Design review of a minibinder against a Verrucomicrobiota pyrophosphokinase

The target was 2-amino-4-hydroxy-6-hydroxymethyldihydropteridine pyrophosphokinase, an enzyme of folate biosynthesis, from Verrucomicrobiota. The site comprised two helical stretches and their adjoining loops, one rich in arginine and lysine.

Target sequence: MNDKPMKNPHKALIALGSNLGDSEGIIQQAFQALECLTQGAISRSSLWKTEPVNCPEGSPCFVNAAMSFEVSSDTRPEDFLRKLLAIESALGRKRSGVINEPRVIDIDLICLGSIRMDSPFLTLPHPRAHLRSFVLAPLAEIEPDFSFPGFDATASELLKDLPSEEGCVSSMKTQP

Starting minibinder, 65 residues: MLDDFREDLEEAIELLPSDFDDEKREQAEEIIREFPEEAKEIPESENYGSIFFKFFLRLLKILFR

In silico complex, binder last:
């Protein structure tokens, strides 16, 4: 029996965002949890600061990031999404009656290889990622050559085509 | 109080796919039993969420590695 761990793997592209509490810390924890989902090559973006557009003055900036790694080609997209939702939920867990700093994180599945699907629970590629500089910039950092299914374009190319109204993103100075 | 701690970790696992083998399930259950004892000993200077995540991460490593 062939025991090779992955044949024809899918590249999972994942976006992360946080704007409440220790945003940098929670994203680093999300990286740690997401790394458990693969034994293949992993790429983690820098942390990116995104200013909120059309928000009240004093609104906190978002910290955004992206991660990519390989998963087995027999990975069911909905099962993979459930793993992401579990990690997202666990990172936001707080105990009643204990004072903790609030922590909010969003984890979004952007692409799973070249899979295209549209169901009530999951649309791949993510239906709005190509419109979002805060998704495309971190992805362009770590996956410069990945072509988005259905667009025949990379994240960098999609980013260049965005209207200037999508807000400003800049790489935060981050250290390993 | 211990029931609340156990429930928090069990709820996090319920979101995960459920087709793990028996050995992985037994190892996960051991971690679930351990969490309430360590959670009740949290110093005032530590964050419940950080301890919860530490245990959740141990579960992920057992279930998916």
């Amino acid at each position: 029996m062939n025991d090779k761990p992955m044949k024809n793997p899918h590249k999972a592209l994942i976006a992360l965002g946080s704007n409440l509490g220790d945003s940098e810390g929670i994203i680093q924890q999300a990286f740690q949890a997401l790394e458990c989902l693969t034994q293949g090559a992993i790429s983690r973006s820098s942390l990116w600061k995104t200013e909120p557009v059309n928000c009240p003055e004093g609104s906190p900036c978002f910290v955004n990031a992206a991660m990519s790694f390989e998963v087995s080609s027999d990975t069911r997209p909905e099962d993979f999404l459930r793993k992401l939702l579990a990690i997202e939920s666990a990172l936001g867990r707080k105990r009643s009656g204990v004072i903790n700093e609030p922590r909010v994180i969003d984890i979004d599945l952007i692409c799973l290889g070249s899979i295209r699907m549209d169901s009530p629970f999951l649309t791949l590629p993510h239906p709005r990622a190509h419109l979002r500089s805060f998704v495309l910039a971190p992805l362009a950092e770590i996956e410069p050559d990945f072509s988005f299914p259905g667009f025949d374009a990379t994240a960098s190319e999609l980013l260049k085509d965005l209207p200037s109204e999508e807000g400003c993103v800049s790489s935060m100075k981050t250290q390993p | 109080m211990l029931d609340d701690f156990r429930e928090d970790l069990e709820e996090a696992i319920e979101l995960l796919p459920s087709d793990f083998d028996d050995e992985k399930r037994e190892q996960a259950e051991e971690i679930i039993r351990e969490f309430p004892e360590e959670a009740k000993e949290i110093p005032e200077s530590e964050n419940y969420g950080s301890i919860f995540f530490k245990f959740f991460l141990r579960l992920l490593k057992i279930l998916f590695r």

All structures and binding effects described here were computed, and none was measured experimentally.

In the starting design, the first reference, helix 3 laid Phe52, Phe53, Phe56, Leu57, Leu60 and Phe64 across a largely nonpolar target surface that included Ala33, Cys36, Leu37, Ile87, Ala90 and Leu91. The binder's Leu15–Pro17 loop met the target between Asp79 and Ala86, while helix 1 faced target Arg93 and Arg95.

The first candidate combined Tyr48Phe and Leu57Val, and its affinity was estimated to be lower than that of the reference. Both substitutions trimmed helix 3. Without its hydroxyl, residue 48 no longer rested against target Arg95, and the shorter valine gave up target Gln32 and Ala33, only grazing Cys36. Either loss could have mattered.

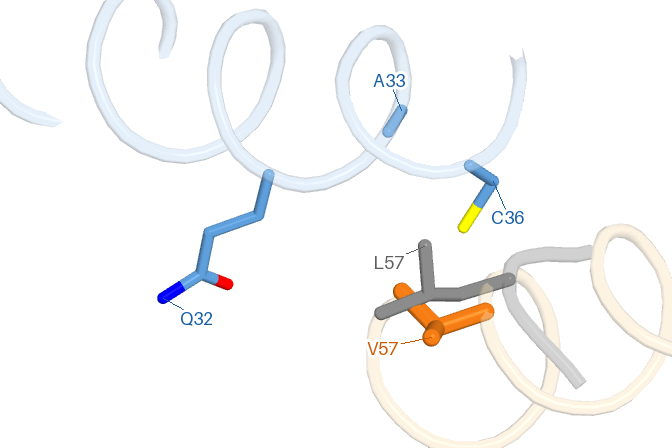
Leu57Val beside target Gln32, Ala33 and Cys36, with the old side chain in gray, the new one in orange and target residues in blue. Only one of the repeated predictions is pictured each time, with dashes for its possible hydrogen bonds; the discussion ignores those that don't recur across predictions.

Phe5Tyr, Gly49Glu and Arg65Gln together were predicted to make binding stronger. Where glycine in helix 3 had only brushed target Asn100, glutamate formed salt bridges with target Arg95 and Arg103. Tyr5 and Gln65 kept their predecessors' contacts with target Arg95 and Cys36, respectively, and binder Asp4 gained a hydrogen bond to the backbone of target Ser96. An acid facing the basic loop was a plausible explanation, though it was not tested alone. This candidate became the reference.

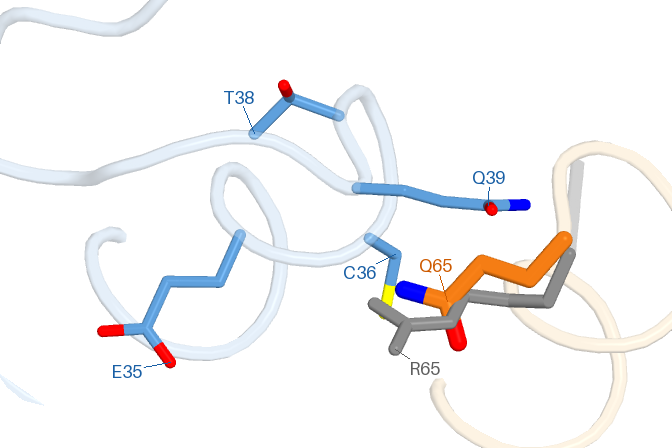
Arg65Gln with target Glu35, Cys36, Thr38 and Gln39.

Versus the new reference, the candidate with Leu16Trp and Phe53Ala was predicted to be much the weaker binder. Leu16 had lain against target Lys83 and Ala86, and Phe53 against target Gln29, Gln32 and Leu91. The candidate could not be placed reliably on the target, so crowding by tryptophan and a gap left by alanine remained conjectures.

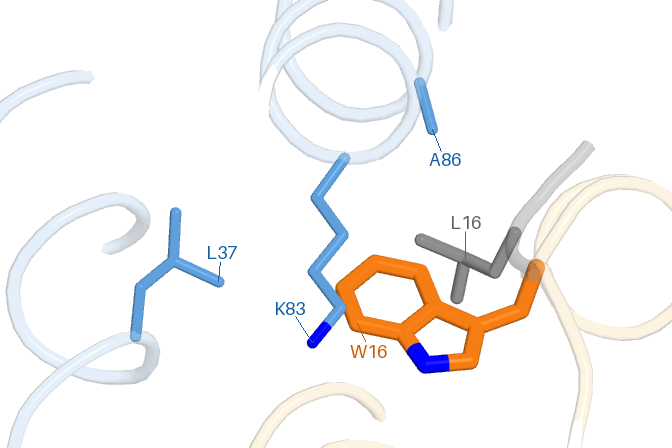
Leu16Trp with target Leu37, Lys83 and Ala86.

With Asp8Gln, Leu16Ile and Glu49Ala, estimated affinity fell below that of the reference. Gln8 in helix 1 still touched target Arg93 but lacked aspartate's salt bridges to Arg93 and Arg95, and Ala49 lost those to target Arg95 and Arg103. Ile16 also left target Lys83 and Ala86. The result fitted a preference for acids near the basic loop, although the isoleucine may have contributed.

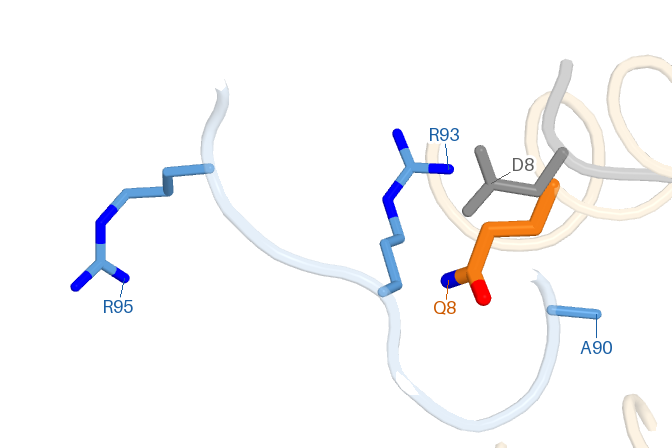
Asp8Gln with target Ala90, Arg93 and Arg95.

Pro17Met, Phe52Trp and Phe53Leu were expected to weaken binding. Trp52 preserved the contacts with target Ala90 and Arg95, but Met17 lost proline's contact with target Asp79. Leu53 reached only target Gln29, releasing Gln32 and Leu91. A more flexible loop and thinner coverage by helix 3 were both possible causes.

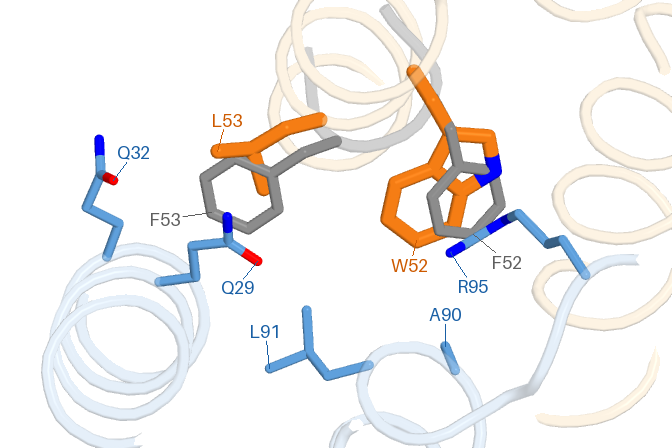
Phe53Leu and Phe52Trp with target Gln29, Gln32, Ala90, Leu91 and Arg95.

Against the reference, Leu15Ile with Phe52Leu gave a far weaker predicted binder. Leu15 had sat against target Ala86, whereas isoleucine, which branches closer to the backbone, merely skimmed that region. Leu52 lost the ring's contacts with target Ala90 and Arg95, and binder Tyr5 and Asp8 lost interactions with the same arginine. Hydrophobicity without the matching shape appeared insufficient.

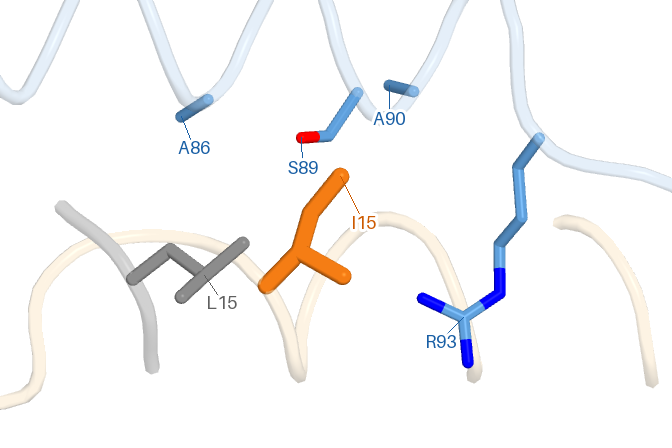
Leu15Ile with target Ala86, Ser89, Ala90 and Arg93.

The affinity of the Met1Phe, Phe52Leu and Gln65Met candidate was estimated to be far below that of the reference. At the chain ends, Phe1 only grazed target Arg95 and Met65 stayed on target Cys36. Leu52 again had no lasting contact, and helix 1 again lost interactions with target Arg95 and Ser96. The repetition cast suspicion on Phe52Leu without isolating it.

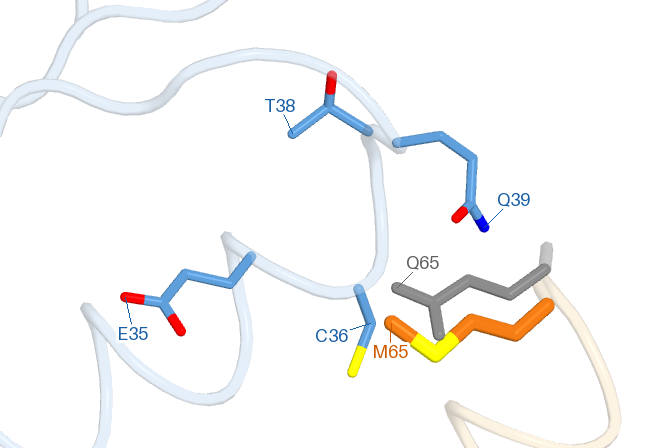
Gln65Met with target Glu35, Cys36, Thr38 and Gln39.

Leu15Phe, Pro17Phe and Phe53Leu were predicted to make binding much weaker. Phe15 kept target Ala86 and added Arg82, but Phe17 lost target Asp79, and Leu53 once more retained only target Gln29. Extra aromatic surface in the loop apparently could not make up for removing the proline and the ring at position 53.

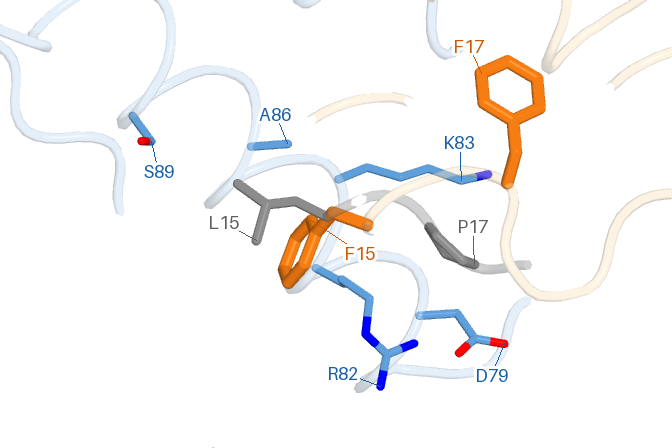
Leu15Phe and Pro17Phe with target Asp79, Arg82, Lys83, Ala86 and Ser89.

Compared with the reference, the Phe52His and Phe53Asp candidate was modelled as a far weaker binder. His52 hydrogen-bonded to the backbone of target Ala90, and Asp53 to target Gln29, in place of the phenylalanines' broader packing. Polar groups must shed water to enter an interface, and these bonds probably repaid neither that cost nor the lost nonpolar contact.

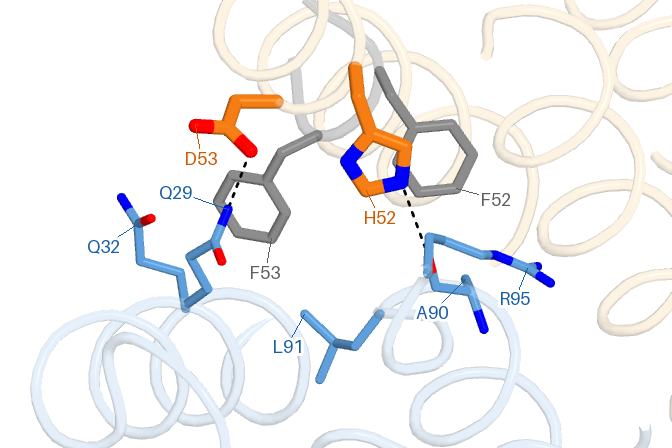
Phe53Asp and Phe52His with target Gln29, Gln32, Ala90, Leu91 and Arg95.

For Tyr5Phe, Leu15Phe and Leu16Phe, estimated affinity was lower than that of the reference. Residue 5 lost target Arg95. Both loop phenylalanines touched target Ala86, as the leucines had, but residue 16 no longer reached target Lys83. The larger rings thus found no new partners on this helix.

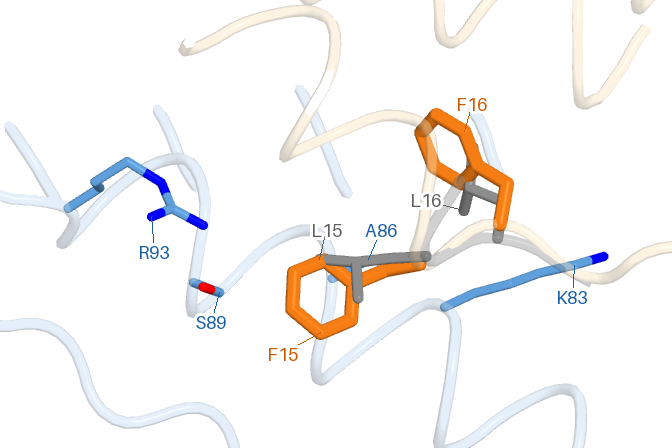
Leu15Phe and Leu16Phe with target Lys83, Ala86, Ser89 and Arg93.

Asp4Pro and Glu38Arg were predicted to strengthen binding. Their own contacts did not explain this: Pro4 gave up aspartate's contact with target Arg95 and its hydrogen bond to Ser96, while binder position 38, in helix 2, had no lasting target contact before or after. Elsewhere, binder Leu15, Tyr48 and Phe52 gained contacts with target Leu85, Arg95 and Arg93, respectively. Proline near the start of helix 1, or the altered charge, may have acted indirectly. Both substitutions were carried forward in the new reference.

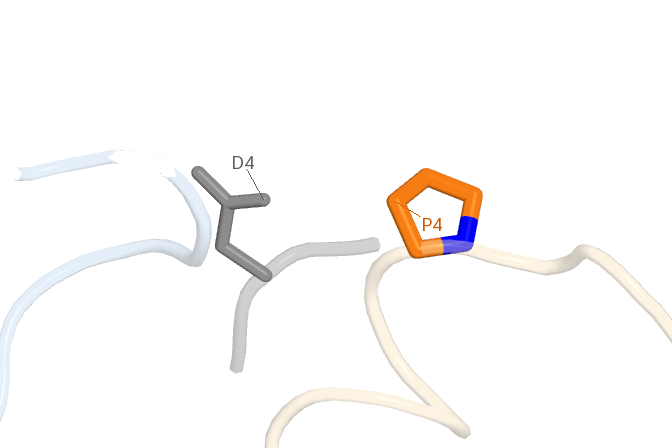
Asp4Pro, with the old binder laid onto the new pose and no target residue near enough to draw.

Versus that reference, Met1Gly with Ser45Pro gave the weaker predicted binder. Neither loop position engaged the target in either form, yet the newly gained contacts of binder Leu15, Tyr48 and Phe52 gave way to others. Glycine loosens a backbone and proline restricts it, so a conformational effect was possible, but the contacts offered no direct cause.

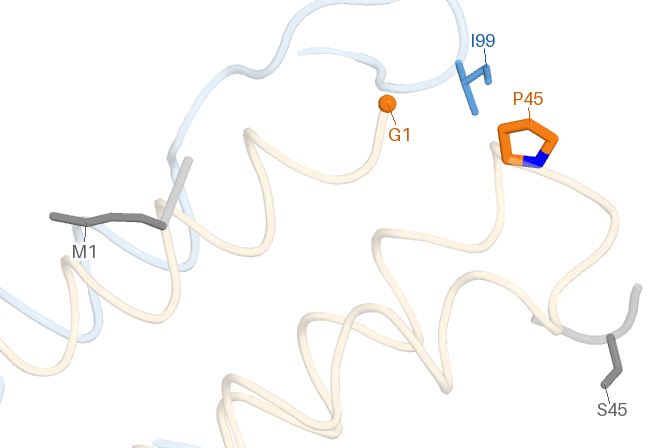
Ser45Pro and Met1Gly with target Ile99, the old binder laid onto the new pose.

The Asp8Ala, Leu15Glu and Glu44Asp candidate had a much lower estimated affinity than the reference. Ala8 lost the salt bridge to target Arg93. Glu15 kept target Ala86 but lost Leu85 and the backbone hydrogen bond to Arg82, while binder Leu16 and Pro17 also shed contacts. Loop residue 44 stayed off the interface. Removing a paired charge and placing another against nonpolar residues probably both hurt.

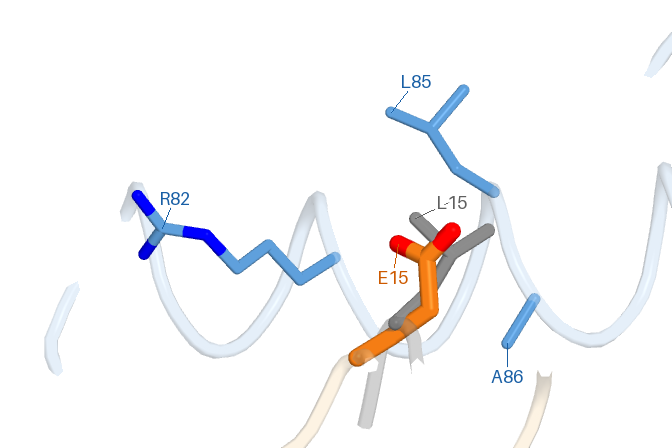
Leu15Glu with target Arg82, Leu85 and Ala86.

Asp8Ala and Leu15Glu, this time with Phe56Leu, were expected to make binding weaker. The binder shifted, the salt bridge from position 8 was again absent, and Glu15 made no lasting contact. Phe56 had spanned target Ala86, Ile87 and Ala90, whereas leucine reached only Ala90. The contacts did not explain why the penalty was milder than in the preceding candidate, and the effect of Phe56Leu itself remained uncertain.

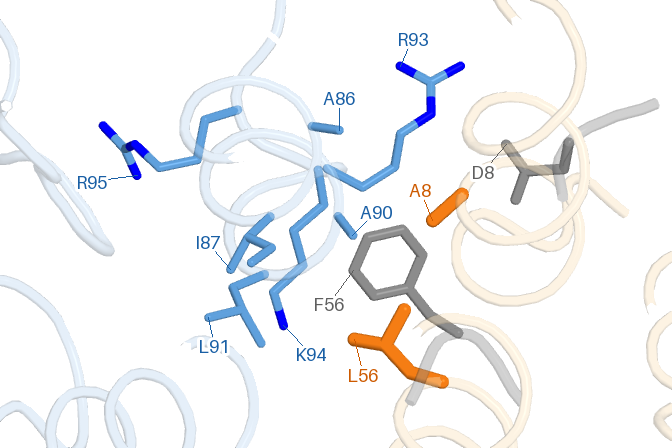
Phe56Leu and Asp8Ala with target Ala86, Ile87, Ala90, Leu91 and Arg93 to Arg95.

Relative to the reference, the Met1Gly and Ile13Val candidate was computed to be the weaker binder. Neither position held the target before or after, but the binder moved, losing contacts with target Asp79 and Leu85 while gaining salt bridges to Arg95 and Arg103. The smaller valine may have altered how helix 1 sat within the binder, though the contacts left the cause open.

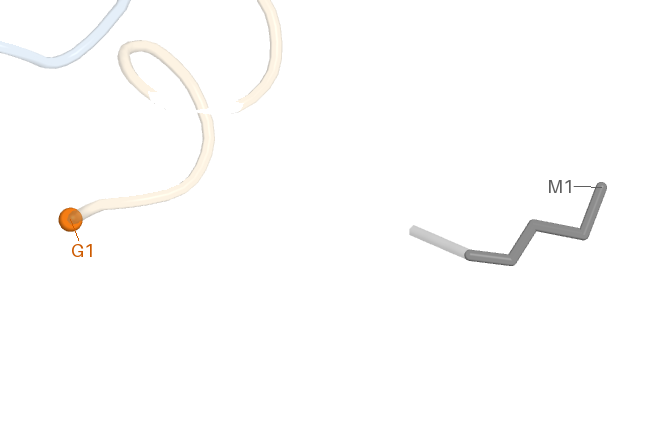
Met1Gly, with the old binder laid onto the new pose and no target residue close enough to show.

With Met1Gly and Phe52Tyr, affinity was estimated to be lower than that of the reference. Gly1 remained off the target. Tyr52 exchanged target Ala90 and Arg93 for Arg95, and binder Asp8 lost its salt bridge to Arg93. The added hydroxyl may have suited the surface at Ala90 poorly, but Met1Gly, common to other candidates predicted to be weaker, could not be excluded.

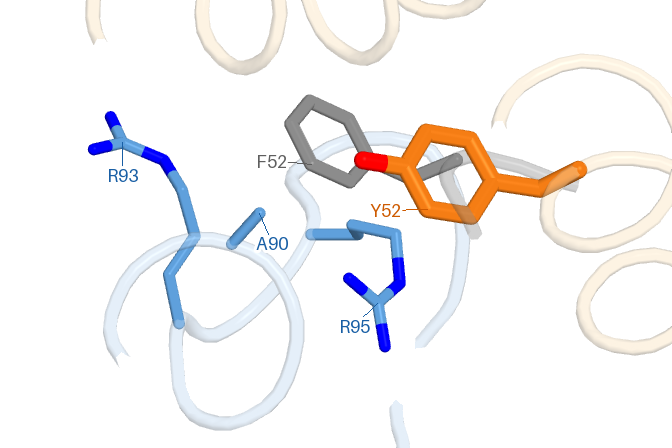
Phe52Tyr with target Ala90, Arg93 and Arg95.

Leu15Glu with Phe52Tyr was predicted to weaken binding. Tyr52 again moved to target Arg95, and the binder shifted. Glu15 let go of target Arg82, Leu85 and Ala86, and its loop neighbors lost contacts with target Asp79, Lys83 and Ala86. Those neighbors had loosened in every candidate containing Leu15Glu, suggesting that a carboxylate there unsettled the whole loop.

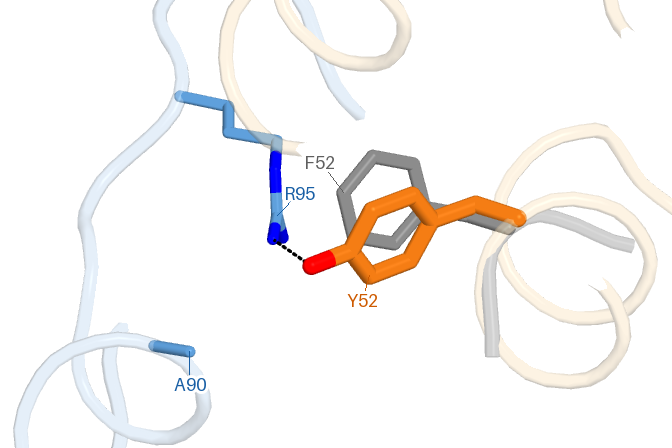
Phe52Tyr with target Ala90 and Arg95.

The best design overall carried Asp4Pro, Phe5Tyr, Glu38Arg, Gly49Glu and Arg65Gln. It was predicted to bind far better than the starting design, and its interface was modelled with confidence.

Final sequence: MLDPYREDLEEAIELLPSDFDDEKREQAEEIIREFPERAKEIPESENYESIFFKFFLRLLKILFQ

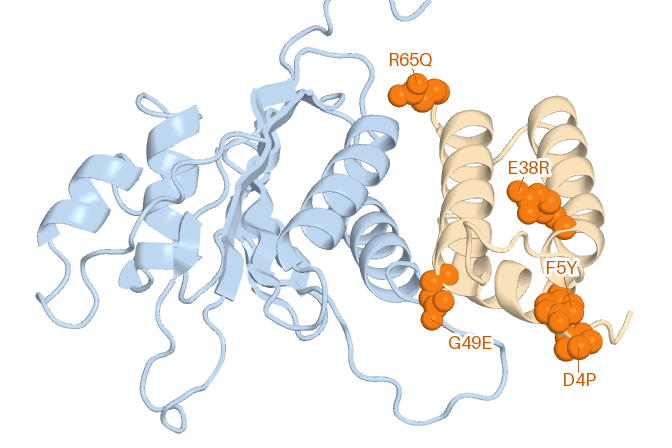
The whole final complex, with the target in pale blue, the binder in pale orange and side chains that differ from the start as orange spheres.

The predictions favored a large hydrophobic face on binder helix 3. Phe52 covered target Ala90 and Arg93, Phe53 covered target Gln29, Ala33 and Leu91, and binder Phe56, Leu57, Leu60 and Phe64 completed the patch. Phenylalanine fared best at positions 52 and 53, where every replacement, even an aromatic one, belonged to a candidate with weaker predicted binding. The binder loop likewise did best with Leu15, Leu16 and Pro17 against the target helix from Asp79 to Ala86.

Around that core, the predictions favored acids facing the basic loop. In the final model, binder Asp8 and Glu11 paired with target Arg93, and Glu49 with target Lys94, while Tyr48 lay along target Lys94 and Arg95. At the other edge, binder Gln65 hydrogen-bonded with target Glu35, Thr38 and Gln39. Since substitutions always came in groups, these preferences remained inferences. On that evidence, the changes to avoid were smaller or polar residues on the helix 3 face, bulky, beta-branched or charged residues in the Leu15–Pro17 loop, neutral residues at positions 8 and 49, and possibly glycine at position 1.